Nanobody designs against a Pseudomonas antibiotic biosynthesis monooxygenase family protein

Target sequence: MIIEVADIEVAAERQEEFAKAIVRGVETVISKADGYQGYQVLHGIESPGRFLLQIKWKTLENHTVDFRQSEAFSEWRSIVGPFFLRPPIVEHFSVIS

Starting nanobody, numbered sequentially along the chain: DVQLVESGGGLVQPGGSLRLSCAASGDFSSIDIMGWYRQAPGKQRELVATINSRGTTYYADSVKGRFTISRDNAKNTVYLQMNSLRPEDTAVYYCNADVLDYRGRFVDYWGQGTLVTVSS

This is the structural model for those sequences.
Amino acid sequence: MIIEVADIEVAAERQEEFAKAIVRGVETVISKADGYQGYQVLHGIESPGRFLLQIKWKTLENHTVDFRQSEAFSEWRSIVGPFFLRPPIVEHFSVIS
Amino acid sequence: DVQLVESGGGLVQPGGSLRLSCAASGDFSSIDIMGWYRQAPGKQRELVATINSRGTTYYADSVKGRFTISRDNAKNTVYLQMNSLRPEDTAVYYCNADVLDYRGRFVDYWGQGTLVTVSS
Repeated sequence: MIIEVADIEVAAERQEEFAKAIVRGVETVISKADGYQGYQVLHGIESPGRFLLQIKWKTLENHTVDFRQSEAFSEWRSIVGPFFLRPPIVEHFSVIS
Repeated sequence: DVQLVESGGGLVQPGGSLRLSCAASGDFSSIDIMGWYRQAPGKQRELVATINSRGTTYYADSVKGRFTISRDNAKNTVYLQMNSLRPEDTAVYYCNADVLDYRGRFVDYWGQGTLVTVSS
């Protein structure tokens, strides 16, 4: 099991709109992907326009190959992509504890 | 960093054709997925087409059969051939690339956009 972390910046005045869009995008699109095991969205306290999307995947390839090469990935991007102020950075982590 | 530069927009009559291109340059390991989005006045940006490094494509229903996406991996360039253009295709077209950096991270870049106007 691994955790995808996407570091996203949006305009602060759009933070409520984005929070609704990202939750809808995960629950309607990403949650149906093979190997999806849950998510959490963190909203920055010091930086109100900053969000961290954390998605649990059974395997790395469930995200980096299976989901990213699917039509669902393009659907996901259409929901959240319009909000990005700058390129999000996506990394993967294993869980230690 | 990475820059995406679109070109090929312009004014065209209904039923006409345009070819958009977008070249990626900068510091990256590879580009995984490239694509085109568009934004019409007063509307949200919407997906038009994507193509991955293996040539697998995706098209929005509104453009299927009329638009063709292609890519030249050696030039890091994506193209959008737009045929049978309609007034509803009028929008700013944005290039997008999901870039793999040297640390193995995916970073999502956008171009500044090129205007396509379909009007008689």

Every structure and every verdict on binding here is a computed prediction, not a measurement.

Round 1. T50Y+F106W+V107M ranked lower than the starting design, which remained the parent. All three mutations added bulk to the binder, one in CDR2 and two in CDR3. Neither design could be placed reliably on the target, so there were no contacts to compare.

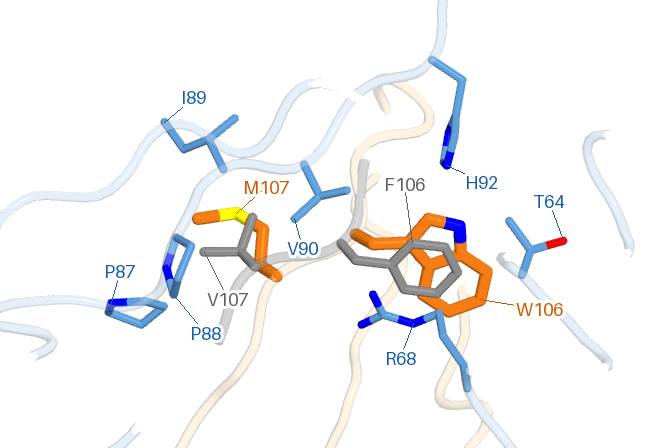
F106W and V107M near target R68, P88 and V90, with old side chains gray, new ones orange and target residues blue. Dashes in these pictures mark polar contacts in a single prediction; some don't hold up in repeat predictions, and the text doesn't count them.

Round 2. N96E made the nanobody less likely to bind, by the model. It swapped a neutral amide for a negative charge at the base of CDR3, and the binding mode stayed uncertain.

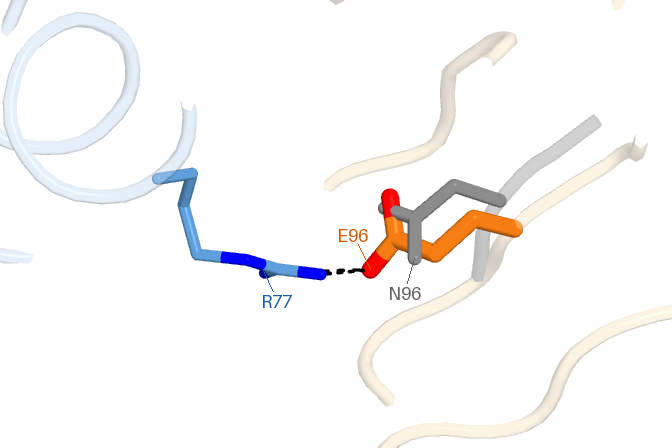
N96E beside target R77.

Round 3. D32R also ranked lower. It reversed a charge in CDR1 and lengthened the side chain, but without a trustworthy pose the loss could not be tied to any target residue.

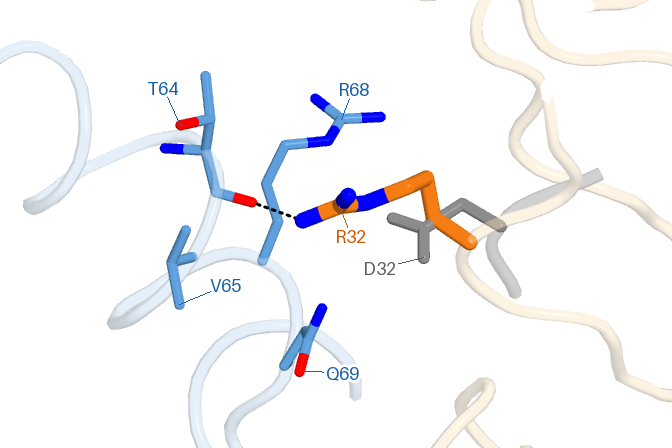
D32R with target T64, V65, R68 and Q69.

Round 4. With D32Y, the design again ranked below the parent. A neutral aromatic ring did not settle the pose either. Since both replacements did worse, the small acidic side chain may have been useful at this CDR1 position.

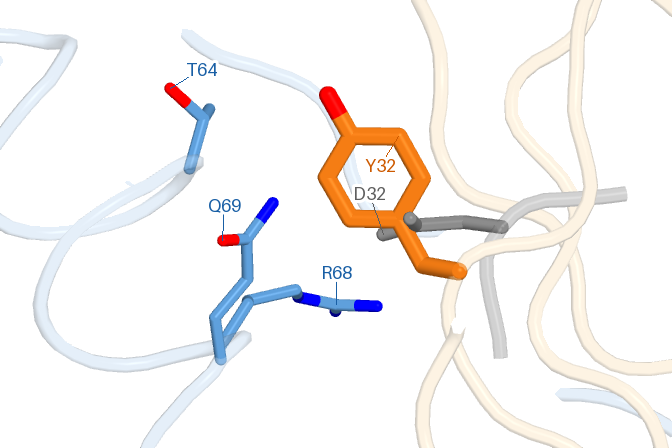
D32Y with target T64, R68 and Q69.

Round 5. I33V left the design less likely to bind, by the model. This CDR1 mutation removed just one carbon and kept the branched, hydrophobic character. No dependable contacts were available to explain the drop.

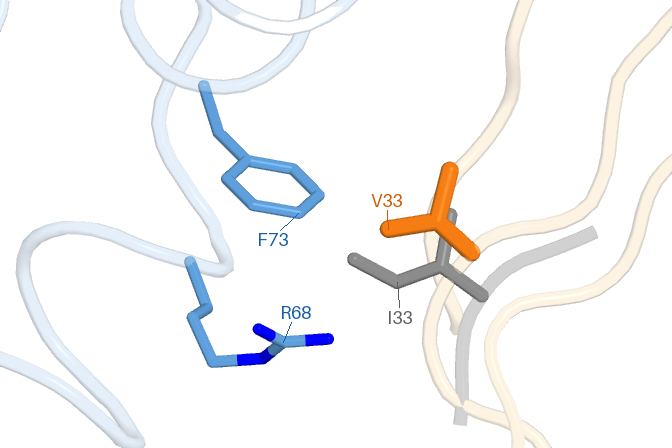
I33V near target R68 and F73.

Round 6. F106V ranked lower, with the pose still unresolved. It replaced a CDR3 ring with a short branched side chain, which offers less surface for packing.

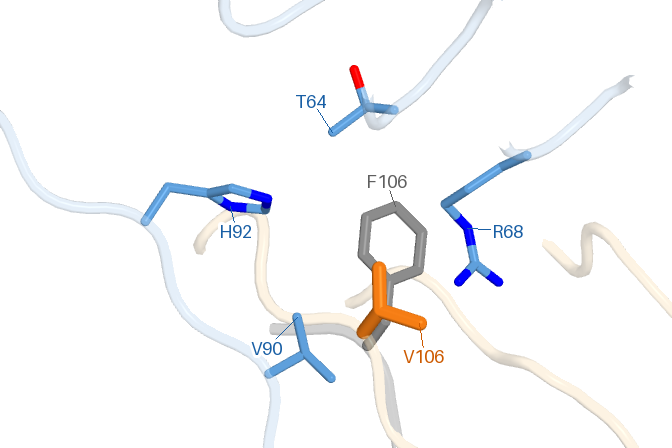
F106V with target T64, R68, V90 and H92.

Round 7. Y58N fell below the parent in the ranking. Asparagine kept this CDR2 position able to hydrogen-bond but gave up the broad aromatic face. Where the binder sat remained unclear.

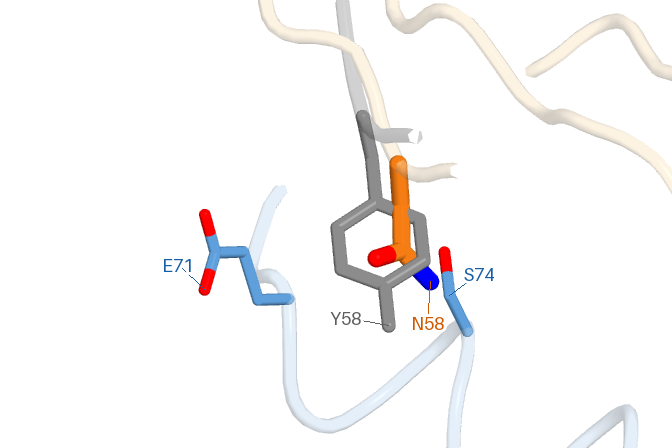
Y58N near target E71 and S74.

Round 8. Y58L+R105K+Y109H was less likely to bind, by the model, and the starting design stayed the parent. The variant lost the ring at CDR2 position 58 and took a smaller basic residue and a smaller ring in CDR3. It too lacked a reliable pose, and the three effects could not be separated.

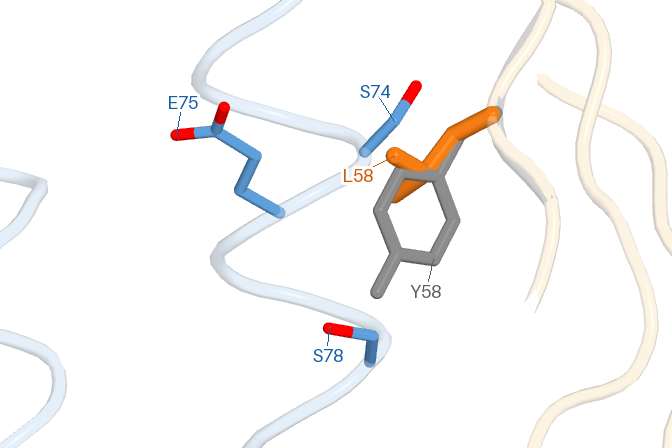
Y58L with target S74, E75 and S78, the old binder laid onto the new pose.

Round 9. N52T ranked higher and became the parent. The model now placed the nanobody with confidence, and T52 in CDR2 both hydrogen-bonded to and packed against Q69, on a target helix. Threonine carries a hydroxyl and a methyl close to the backbone, which may have suited this glutamine better than asparagine's longer, more polar side chain.

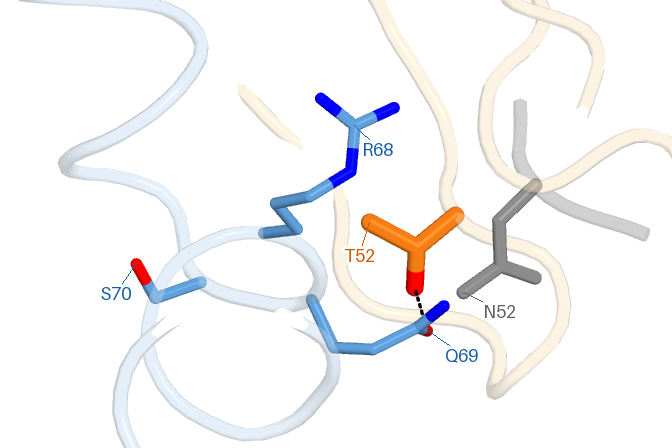
N52T with target R68, Q69 and S70.

Round 10. T57I ranked about level with the parent and was not kept. Threonine and isoleucine alike only grazed target E71, suggesting that this CDR2 position lay at the edge of the interface. The neighboring binder Y58 stopped packing against E71, at no evident cost.

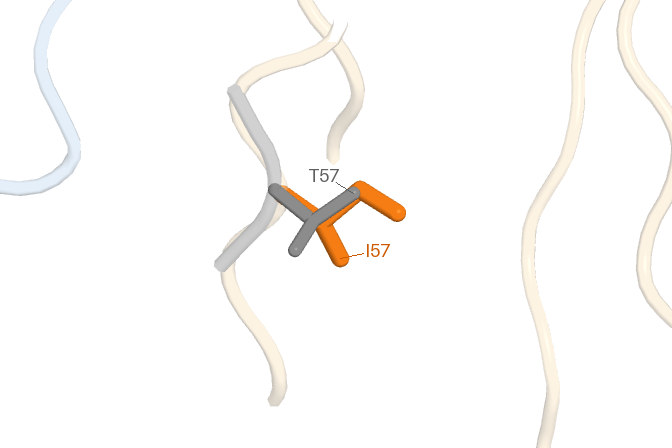
T57I, with no target residue close enough to be drawn.

Round 11. D32Y+T52M+Y58V ranked lower, and the pose became uncertain again. In the parent, D32 had lightly brushed target R68 and Q69, T52 had bonded to Q69, and Y58 had lain against E71, S74 and E75. Methionine lacks threonine's hydroxyl and valine covers far less surface than tyrosine, while D32Y had already done worse alone. Any of the three could have contributed.

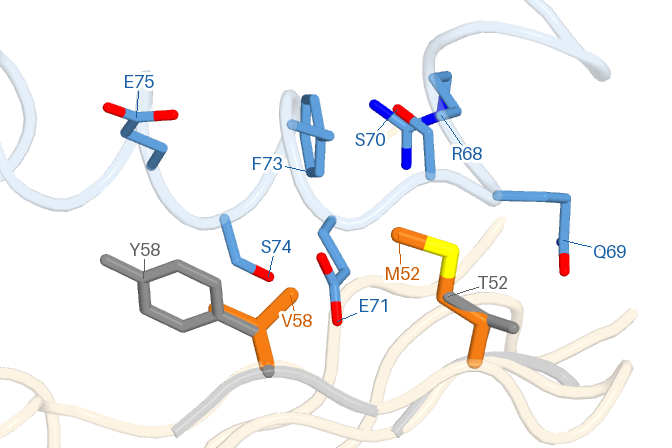
Y58V and T52M with target Q69, E71, S74 and E75, the variant laid onto the earlier design's pose.

Round 12. R54L was less likely to bind, by the model. The parent's R54, in CDR2, had packed against target Q69 and hydrogen-bonded to it through the binder backbone, whereas the variant had no dependable pose. Leucine could in principle make the same backbone bond, so the contacts did not fully explain the result.

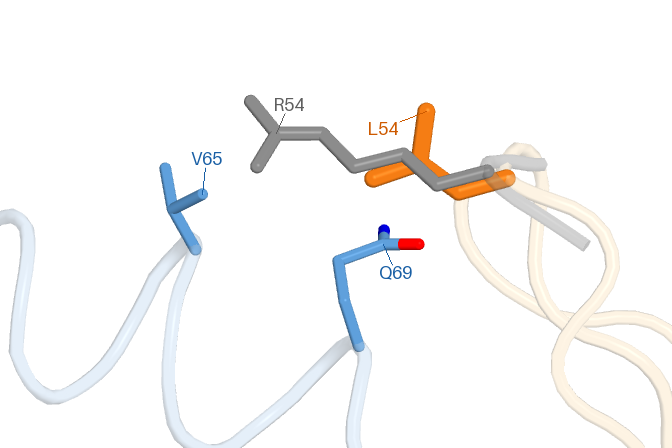
R54L near target V65 and Q69.

Round 13. Y58W ranked far higher and was carried forward alongside N52T. Tyrosine had packed against target E71, S74 and E75, while tryptophan packed against S74 and S78 and hydrogen-bonded to E75. Binder D32 also gained a hydrogen bond to Q69. The two serines lie one helical turn apart, and their small side chains probably left room for a broad indole ring. That reading fits the poorer results of designs with asparagine, leucine or valine here, though only asparagine was tried alone.

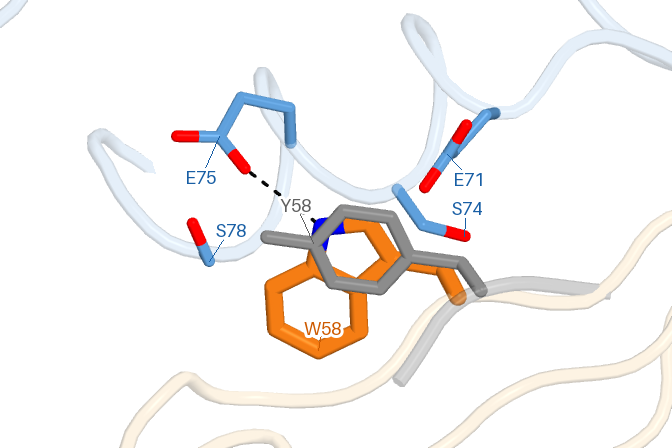
Y58W with target E71, S74, E75 and S78.

Round 14. S53I+D98R+F106W was far less likely to bind, by the model, and could no longer be placed reliably. In the parent, S53 had hydrogen-bonded to target Q69, D98 had formed a salt bridge with R68, and F106 had packed against that same arginine. Putting a positive charge at CDR3 position 98, facing R68, was a plausible cause. However, the lost serine hydroxyl and the larger ring came with it, so none could be singled out.

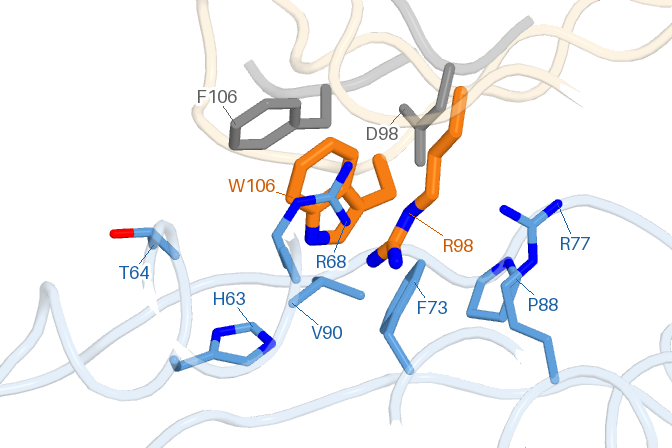
F106W and D98R with target R68, F73, R77 and V90, the variant laid onto the earlier design's pose.

Round 15. T52I ranked far lower than the parent. Isoleucine still packed against target Q69 but could not keep the hydrogen bond. Elsewhere, binder L47 and T50 came off S74, Q44 moved from P82 to R14, and F106 and D108 picked up packing against H92 and P88. Both threonine and isoleucine branch near the backbone, so the loss pointed to the hydroxyl, although the extra bulk may also have mattered.

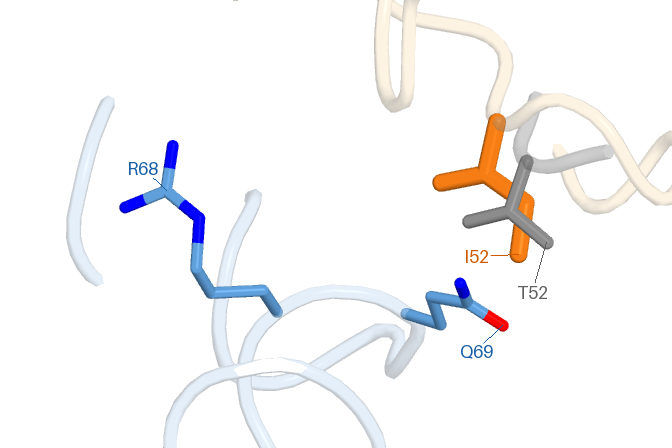
T52I with target R68 and Q69.

Round 16. R54F+F106Y+D108N was far more likely to bind, by the model, and replaced the parent. F54 retained the packing and backbone bond to target Q69 and added packing against V65. Where F106 had packed only against R68, Y106 lay against T64, R68, V90 and H92 and made a backbone-to-backbone hydrogen bond with V90. N108 gave up the aspartate's salt bridge to R77 and its packing against P87, but packed against P88 and paired with its backbone.

These backbone bonds suggested that CDR3 had settled along the edge of a target strand. Elsewhere, binder Y37 gained packing against P82, Q44 traded P82 for a hydrogen bond to E17, S53 added a backbone bond to Q69, and L47 left S74. No mutation was tested alone, so the gain belonged to the set.

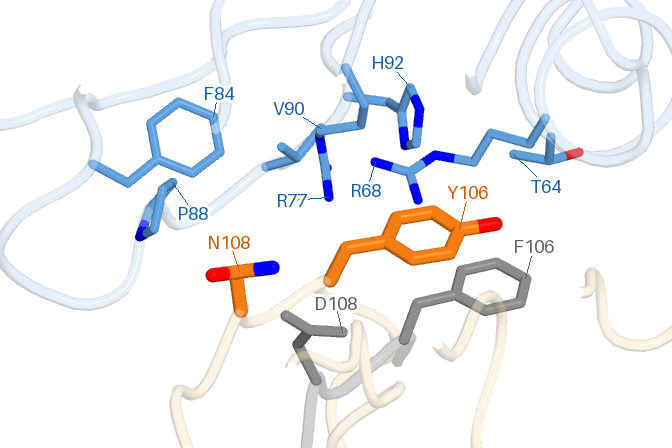
F106Y and D108N with target T64, R68, R77, P88, V90 and H92.

The best design overall carried N52T+R54F+Y58W+F106Y+D108N. It ranked far higher than the start and had a confidently predicted interface.

Final sequence: DVQLVESGGGLVQPGGSLRLSCAASGDFSSIDIMGWYRQAPGKQRELVATITSFGTTWYADSVKGRFTISRDNAKNTVYLQMNSLRPEDTAVYYCNADVLDYRGRYVNYWGQGTLVTVSS

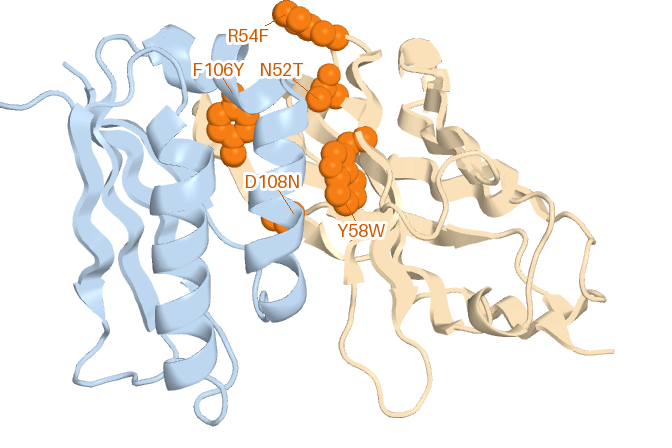
The whole final complex, with the target pale blue, the binder pale orange and side chains that differ from the start as orange spheres.

The predictions favor a binder that surrounds target Q69 with hydrogen bonds, here from binder positions 32, 52, 53, 54 and 56. Single mutations gave the clearest support for a compact hydroxyl-bearing threonine at 52 and a large aromatic residue at 58, lying over target S74 and S78. The hydrogen bond from W58 to E75 was absent from the final model, so packing looks like its more lasting role.

The predictions also favor acidic residues facing the target's arginines: in the final model, binder D32 paired with R68, and D98 with R68 and R77. Binder I33 packed against target F73, CDR3 ran along P87 to H92, and framework residues Y37, R45 and W110 covered G81, P82 and F84. Aromatic F54 and Y106 with neutral N108 are favored as a combination. Position 57 appeared tolerant.

On this evidence, avoid isoleucine at 52, leucine at 54, smaller side chains at 33, 58 or 106, arginine or tyrosine at 32, and glutamate at 96, bearing in mind that many of these were judged without a reliable pose. Arginine at 98 and tryptophan at 106 are also suspect, though they were tried only alongside other mutations.